Student: Which surface of the target, the DNA modification protein Mom-like protein, does this 93-residue minibinder cover?

Target sequence: MIIKEIDKKTSHDFILNKHYAQRLPSISWCFGLFINDSLEGVLTIGKPASNSLCDGVCGVEYKSFVYELNRLIVNEGLPKNTLSFFVSSVLRNLKKENLIIVSYADEGAGHQGYIYQATNFLYTGKTKERTDKYTESGKHSRHYDDKNSHLRKFRSSKHRYIYFTGKMKKVFLKNLKYETQAYPKGENGRYVLGERLRDKMLNKNTGEIFYQ

Starting binder: MKFEDLFEFFPNADVFFFGEDYLASAYTDEGIVITFKEKDDKLYALIKKIETKEEKDEKIEKIKKAQKNAQLGELTDEDIELLEDSDEEIELN

Structure prediction before any mutation:
Amino acid sequence: MIIKEIDKKTSHDFILNKHYAQRLPSISWCFGLFINDSLEGVLTIGKPASNSLCDGVCGVEYKSFVYELNRLIVNEGLPKNTLSFFVSSVLRNLKKENLIIVSYADEGAGHQGYIYQATNFLYTGKTKERTDKYTESGKHSRHYDDKNSHLRKFRSSKHRYIYFTGKMKKVFLKNLKYETQAYPKGENGRYVLGERLRDKMLNKNTGEIFYQ
Amino acid sequence: MKFEDLFEFFPNADVFFFGEDYLASAYTDEGIVITFKEKDDKLYALIKKIETKEEKDEKIEKIKKAQKNAQLGELTDEDIELLEDSDEEIELN
């Protein structure tokens, strides 16, 4: 396997080929995983969209060092350790940079962030549940329909993982504002074979919580 | 030889990454553990034969403790002793 930096266009083409409607990430670094000269995976790191995350991880003094591992996409059918070697190699390529790297694993998709555990990230707990405006499948928020204006859809919590690189690693650790925790165990026992997980909904006019 | 070249030897083995000067430990079904370390831009393999499943399971649990200590700032003297315990040391590059 070969791990190297790739241009943004190559990363965008790979991301869009997997999910045509997928939103393109902010990119400060992007890496390609190559097997037999074939591009088999992409990892992107960029500035978080949230200023409060940048200010909140290690304090405002260190906000400029905060980055997010915002895409990790690898083709199916590859050996067990492909993702862990890919992530680990990227982190080694960045070891001379002073970075606070934040990664999220979506709890609602049944993921606990095993890859971030395997590659030795710090675990700092889950994000709070939030709600979004509910829209029918395939509609954007600007096509929002008044008949559903009272409905909100809960977003699943995400597991937050943090990795420090460079000479400032101990300084970042000393200033970390989140409490480090033991890695979460698998809690996805609610998934039944052949059944889709139901969305948690809020009627904001009545306060009723229901599942659909 | 680069770190990622080790993948060709351990695509499906049990591998525990450290992210420090001790890079990873890999376990084979044939009772061999290999710990990889980097020193002065050189890559080394520390090779140890493990004779029983019980010894393997105990060593894996200690390796997981060492990973946690490496993550939180530094390996202890006990962690280093564990990782350096080897029958053979080979320079790979």
């Amino acid at each position: 396997m070969i791990i190297k930096e790739i241009d943004k266009k190559t990363s965008h083409d790979f991301i869009l080929n997997k999910h045509y409607a997928q939103r393109l990430p902010s990119i400060s670094w992007c890496f390609g995983l190559f097997i037999n000269d074939s591009l088999e995976g992409v990892l992107t790191i960029g500035k978080p969209a949230s200023n409060s995350l940048c200010d909140g991880v290690c304090g405002v003094e260190y906000k400029s060092f905060v980055y997010e591992l915002n895409r990790l996409i690898v083709n199916e059918g590859l050996p067990k350790n492909t993702l862990s070697f890919f992530v680990s190699s990227v982190l080694r390529n960045l070891k001379k940079e002073n970075l606070i790297i934040v990664s999220y694993a979506d709890e609602g998709a049944g993921h606990q962030g095993y890859i971030y555990q395997a590659t030795n990230f710090l675990y700092t707990g889950k994000t709070k549940e939030r709600t979004d405006k509910y829209t029918e499948s395939g509609k954007h928020s600007r096509h929002y329909d008044d008949k559903n204006s009272h409905l909100r859809k809960f977003r699943s919590s995400k597991h937050r993982y943090i990795y420090f690189t460079g000479k400032m690693k101990k300084v970042f650790l000393k200033n970390l504002k989140y409490e480090t925790q033991a890695y979460p165990k698998g809690e996805n026992g609610r998934y039944v074979l052949g059944e889709r997980l139901r969305d948690k909904m809020l009627n904001k006019n009545t306060g009723e919580i229901f599942y659909q | 030889m680069k770190f990622e070249d080790l993948f060709e030897f351990f695509p499906n083995a049990d591998v525990f990454f450290f992210g420090e000067d001790y890079l990873a430990s890999a376990y084979t079904d044939e009772g061999i553990v290999i710990t990889f370390k980097e020193k002065d831009d050189k890559l080394y393999a520390l090779i140890k034969k493990i004779e029983t499943k019980e010894e393997k399971d105990e060593k894996i649990e200690k390796i997981k403790k060492a990973q946690k200590n490496a993550q939180l700032g530094e390996l202890t003297d006990e962690d280093i002793e564990l990782l350096e315990d080897s029958d053979e040391e080979i320079e790979l590059n």

Tutor: The binder's first helix and strand cover a target helix bearing F85 and R92, and the preceding loop, P79 to N81. Its second helix reaches target N120, L122 and Y183. All structures and binding outcomes here are computed, not measured. Each trial edits the parent sequence, meaning the best design so far.

Student: Binder E38, in the third strand, forms salt bridges with target R92 and K95. Does E38->K make a weaker or stronger partner?

Tutor: Far weaker, the prediction says, and no reliable bound arrangement emerges. Lysine probably meets repulsion from the two positive side chains that attract glutamate.

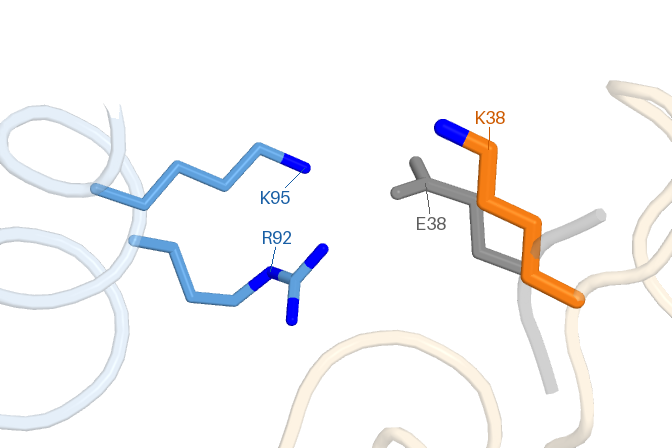
E38->K beside target R92 and K95, with the old side chain gray, the new one orange and target residues blue. These views use one predicted model apiece and draw its polar contacts as dashes; the discussion ignores those that don't recur across predictions.

Student: Binder F7, in the first helix, nestles among target M1, P79, N81, T82 and F85. Which way does binding move with F7->Y?

Tutor: Downward, as modelled. Tyrosine keeps those neighbours and adds a hydrogen bond to target T82, which may not repay the cost of burying its hydroxyl.

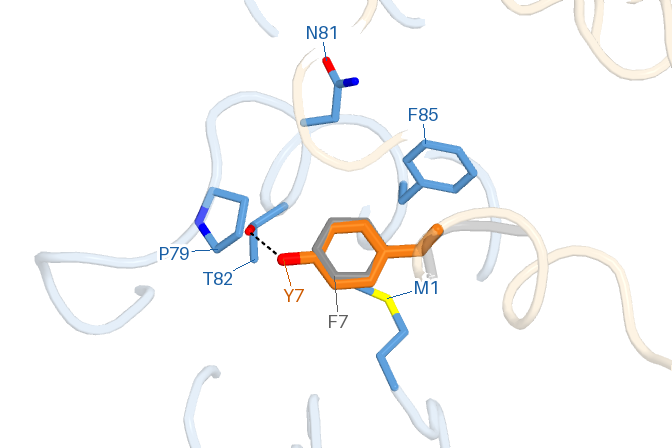
F7->Y with target M1, P79, N81, T82 and F85.

Student: Binder E74 sits in a loop with no lasting target contact. Would binding be better or worse after E74->L?

Tutor: Far worse, by prediction, and the binder cannot be placed with confidence. The contacts don't explain this, though losing a negative charge near target K170 might matter.

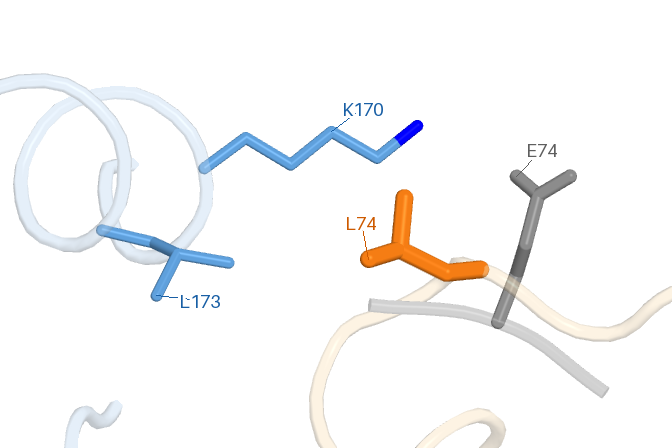
E74->L with target K170 and L173.

Student: Binder Q67, in the second helix, makes a backbone hydrogen bond to target N120. Is Q67->M expected to increase affinity?

Tutor: Yes, an increase is expected, and M67 enters the parent sequence. The backbone bond survives, and methionine also rests against target N120, so its flexible, nonpolar side chain may fit more closely.

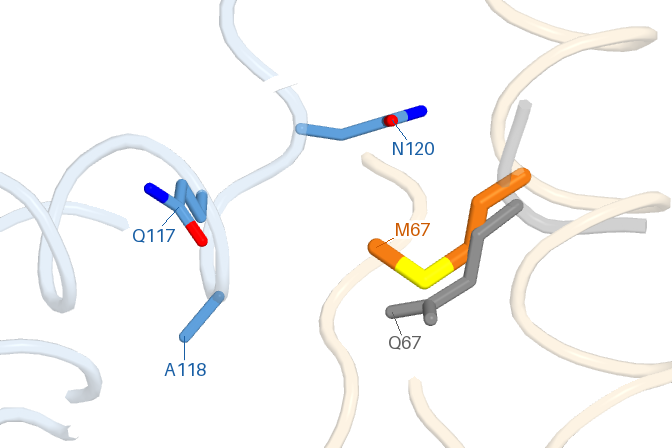
Q67->M with target Q117, A118 and N120.

Student: Binder F17, in the first strand, lies against target S84, F85 and S88. Is F17->L favourable or unfavourable?

Tutor: Unfavourable for predicted binding. Leucine retains only target S84, suggesting that it cannot span the helix surface as the ring does.

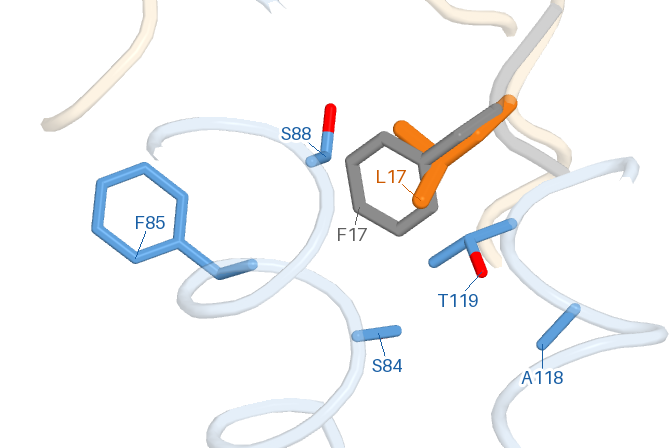
F17->L with target S84, F85 and S88.

Student: Binder P11 ends the first helix and touches target P79. What is the net effect of P11->E?

Tutor: A computed gain in binding, so E11 is kept. Glutamate still touches target P79, while elsewhere binder K68 now meets target Y183. A freer backbone or a negative charge near target K80 could help, although no new salt bridge appears.

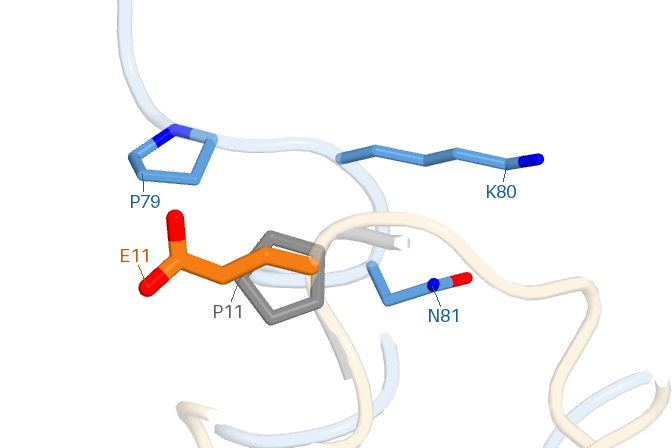
P11->E with target P79, K80 and N81.

Student: Binder Q71, in the second helix, now contacts target N120 and Y163, hydrogen bonding to the latter. Is the Q71->I variant a weaker or stronger partner?

Tutor: Much weaker, in the prediction. Isoleucine touches target N120 and L122 but loses Y163. Binder V15, K68 and L72 also lose contact with target N81, Y183 and L122, respectively. Glutamine's polar tip probably helps seat this helix, which a branched hydrocarbon cannot reproduce.

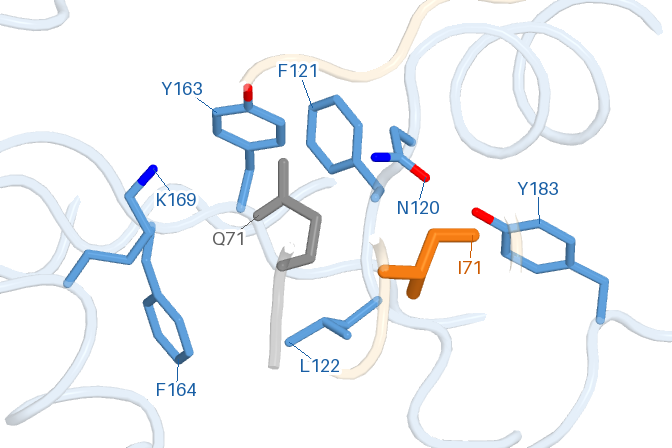
Q71->I with target N120, L122 and Y163.

Student: Binder F7 still lies between target M1, F85 and the P79 to T82 stretch. In which direction does F7->L shift binding?

Tutor: Sharply downward, as computed. Leucine reaches only target M1 and F85. Binder E38 loses its bridge to target R92, and binder K68 leaves target Y183. Underfilling this site seems to unsettle distant contacts too.

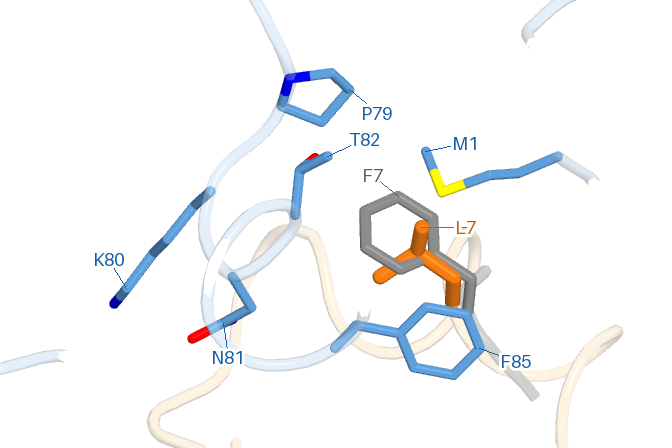
F7->L with target M1, P79, N81, T82 and F85.

Student: Binder D14, in the first strand, forms a salt bridge with target K80. Is binding better or worse after D14->Q?

Tutor: Worse, according to the prediction. Neutral glutamine finds no regular partner, so the lost charge pair is the likely cause. Binder M67 regains side contact with target N120, but binder V15 and K68 part from target N81 and Y183.

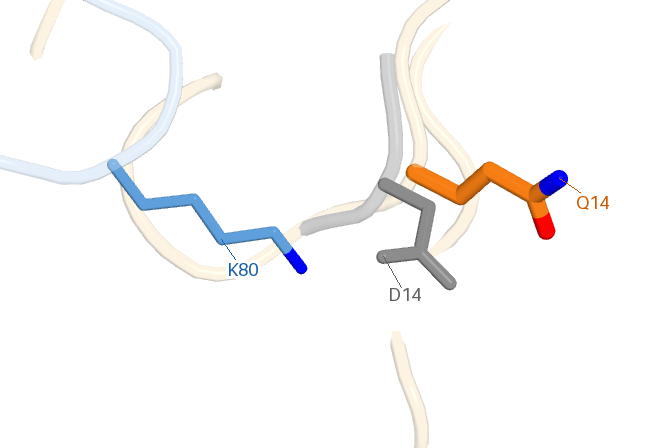
D14->Q with target K80.

Student: Binder E4, in the first helix, now leans on target F85. Should E4->N raise affinity?

Tutor: No, a decrease is expected. Asparagine only grazes target M1, I3, F85 and S89, and binder K68 loses its packing against target Y183. Shorter reach may be responsible, though the charge disappears as well.

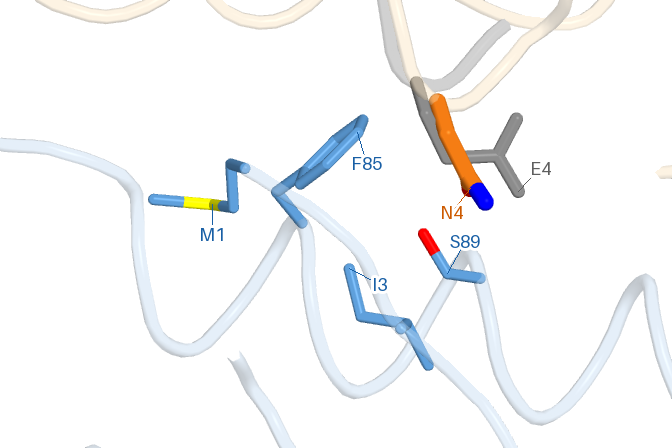
E4->N with target M1, I3, F85 and S89.

Student: In the current parent sequence, binder F17 touches target S84, F85, S88 and T119, and its backbone hydrogen bonds to that of target A118. Is F17->L favourable or unfavourable here?

Tutor: Unfavourable, as modelled. Leucine preserves everything except the contact with target F85. That loss is common to both backgrounds, which suggests that contact between the aromatic rings matters.

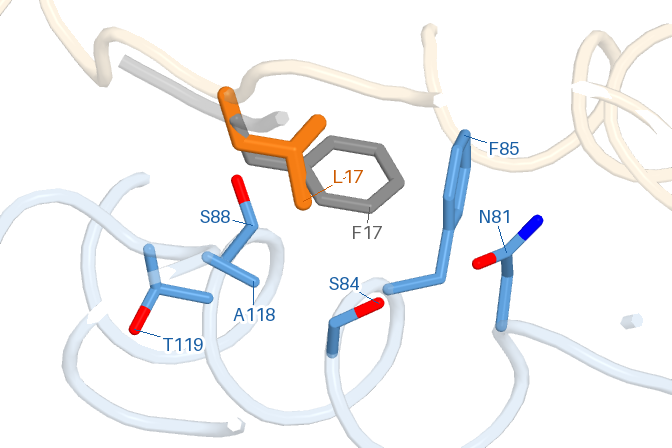
F17->L with target S84, F85, S88, A118 and T119.

Student: What is the net effect of F7->V, at the binder ring that touches target M1, P79, N81, T82 and F85?

Tutor: A large predicted loss in binding. Valine keeps only target M1 and F85, while binder F3 and F10 lose target R92 and F85, respectively. Binder E38 gains a bridge to target K95 and binder M67 settles against target N120, without making up the difference. Like leucine, valine seems too small to reach the loop.

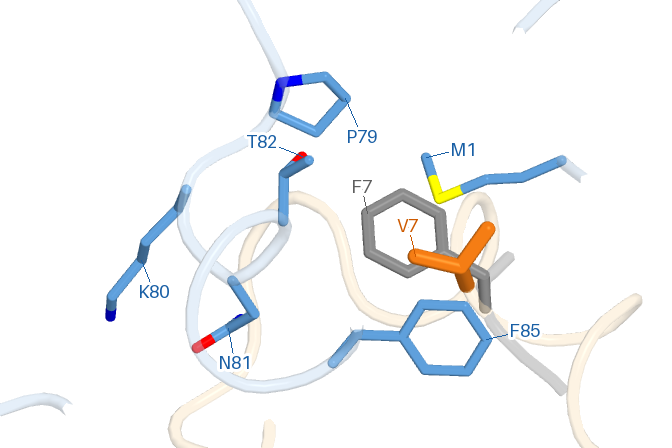
F7->V with target M1, P79, N81, T82 and F85.

Student: Binder E11 rests on target P79. Does E11->M give a weaker or stronger partner?

Tutor: Weaker, the prediction suggests. Methionine touches target P79 too, so the contacts offer no explanation. Perhaps an acidic side chain better suits a position near target K80.

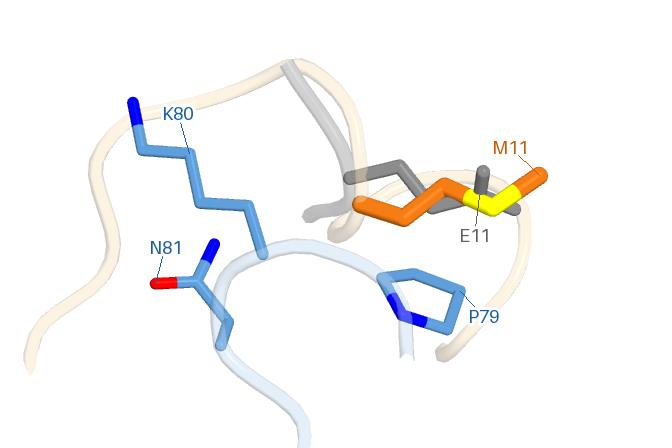
E11->M with target P79, K80 and N81.

Student: Binder K68, in the second helix, lies against target Y183 and hydrogen bonds to it and to the target's F121 backbone. Which way does binding go with K68->Q?

Tutor: Upward, by prediction, and Q68 joins the parent sequence. Glutamine keeps those interactions and adds a hydrogen bond to target N120, although binder L72 loses target L173. An amide both donates and accepts hydrogen bonds, which probably suits this polar patch.

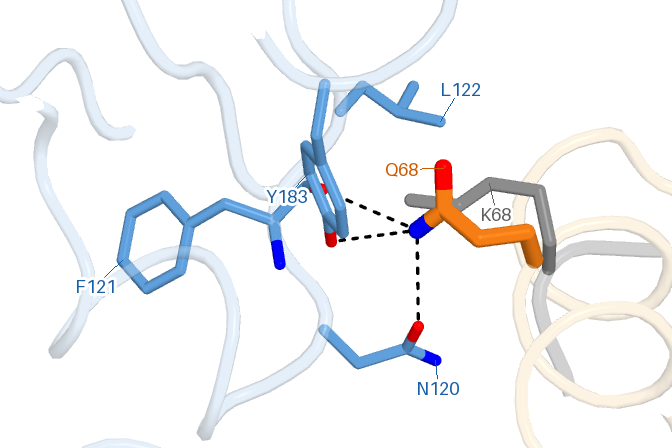
K68->Q with target N120, F121 and Y183.

Student: Binder F16, in the first strand, covers target A118. Would binding be better or worse with F16->M?

Tutor: Worse, as computed. Methionine merely brushes target A118, and a new salt bridge from binder E74 to target K170 does not compensate. A broad, rigid ring probably covers the small alanine better.

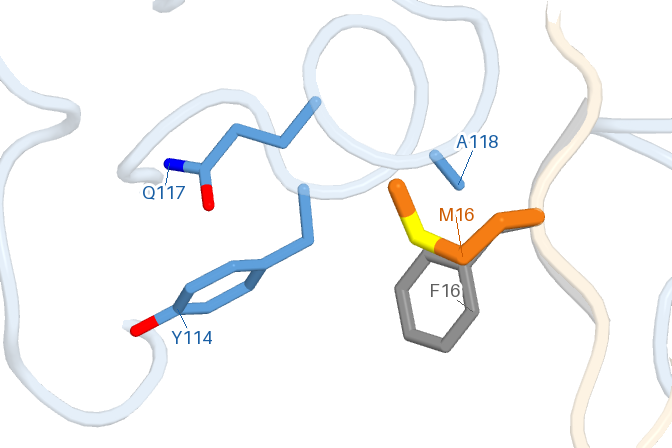
F16->M with target Y114, Q117 and A118.

Student: Binder K64, in the second helix, has no consistent target contact. Is K64->R expected to increase affinity?

Tutor: No, little change is expected, so K64 stays. Arginine hydrogen bonds to the backbone of target Q117, while binder Q71 loses its packing against target N120. The two effects may cancel.

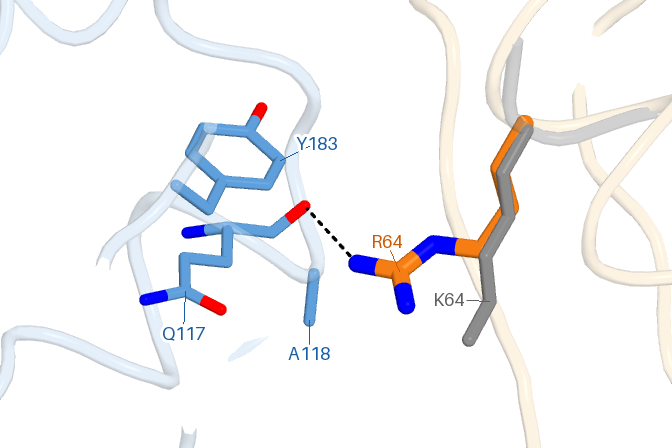
K64->R with target Q117, A118 and Y183.

Student: Which design comes out best overall?

Tutor: The one carrying Q67->M, P11->E and K68->Q. It is predicted to bind far better than the start, with a confidently modelled interface.

Final binder: MKFEDLFEFFENADVFFFGEDYLASAYTDEGIVITFKEKDDKLYALIKKIETKEEKDEKIEKIKKAMQNAQLGELTDEDIELLEDSDEEIELN

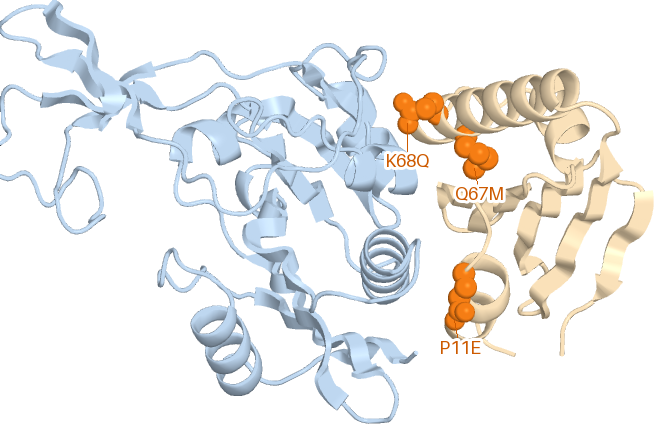
The whole final complex, with the target pale blue, the binder pale orange and the side chains that differ from the start as orange spheres.

Student: So what does this target want from a binder?

Tutor: The predictions favour an aromatic core. Binder F7 fills the site between target M1, F85 and the P79 loop, binder F17 meets target F85, and binder F16 covers target A118. Binder F3 and F10 also contact target F85, though no trial tests them.

Around that core, they favour acidic binder residues: D14 for target K80, E38 near target R92 and K95, and E4, E11 and E74, whose roles are less clear. On the binder's second helix they prefer methionine at 67 and glutamines at 68 and 71, whose amides suit the polar patch around target N120 and Y183.

They disfavour replacing the tested rings with nonaromatic side chains, adding a hydroxyl at binder position 7, removing or reversing those negative charges, and putting isoleucine at 71. An extra hydrogen bond alone does not ensure better predicted binding, as F7->Y and K64->R show.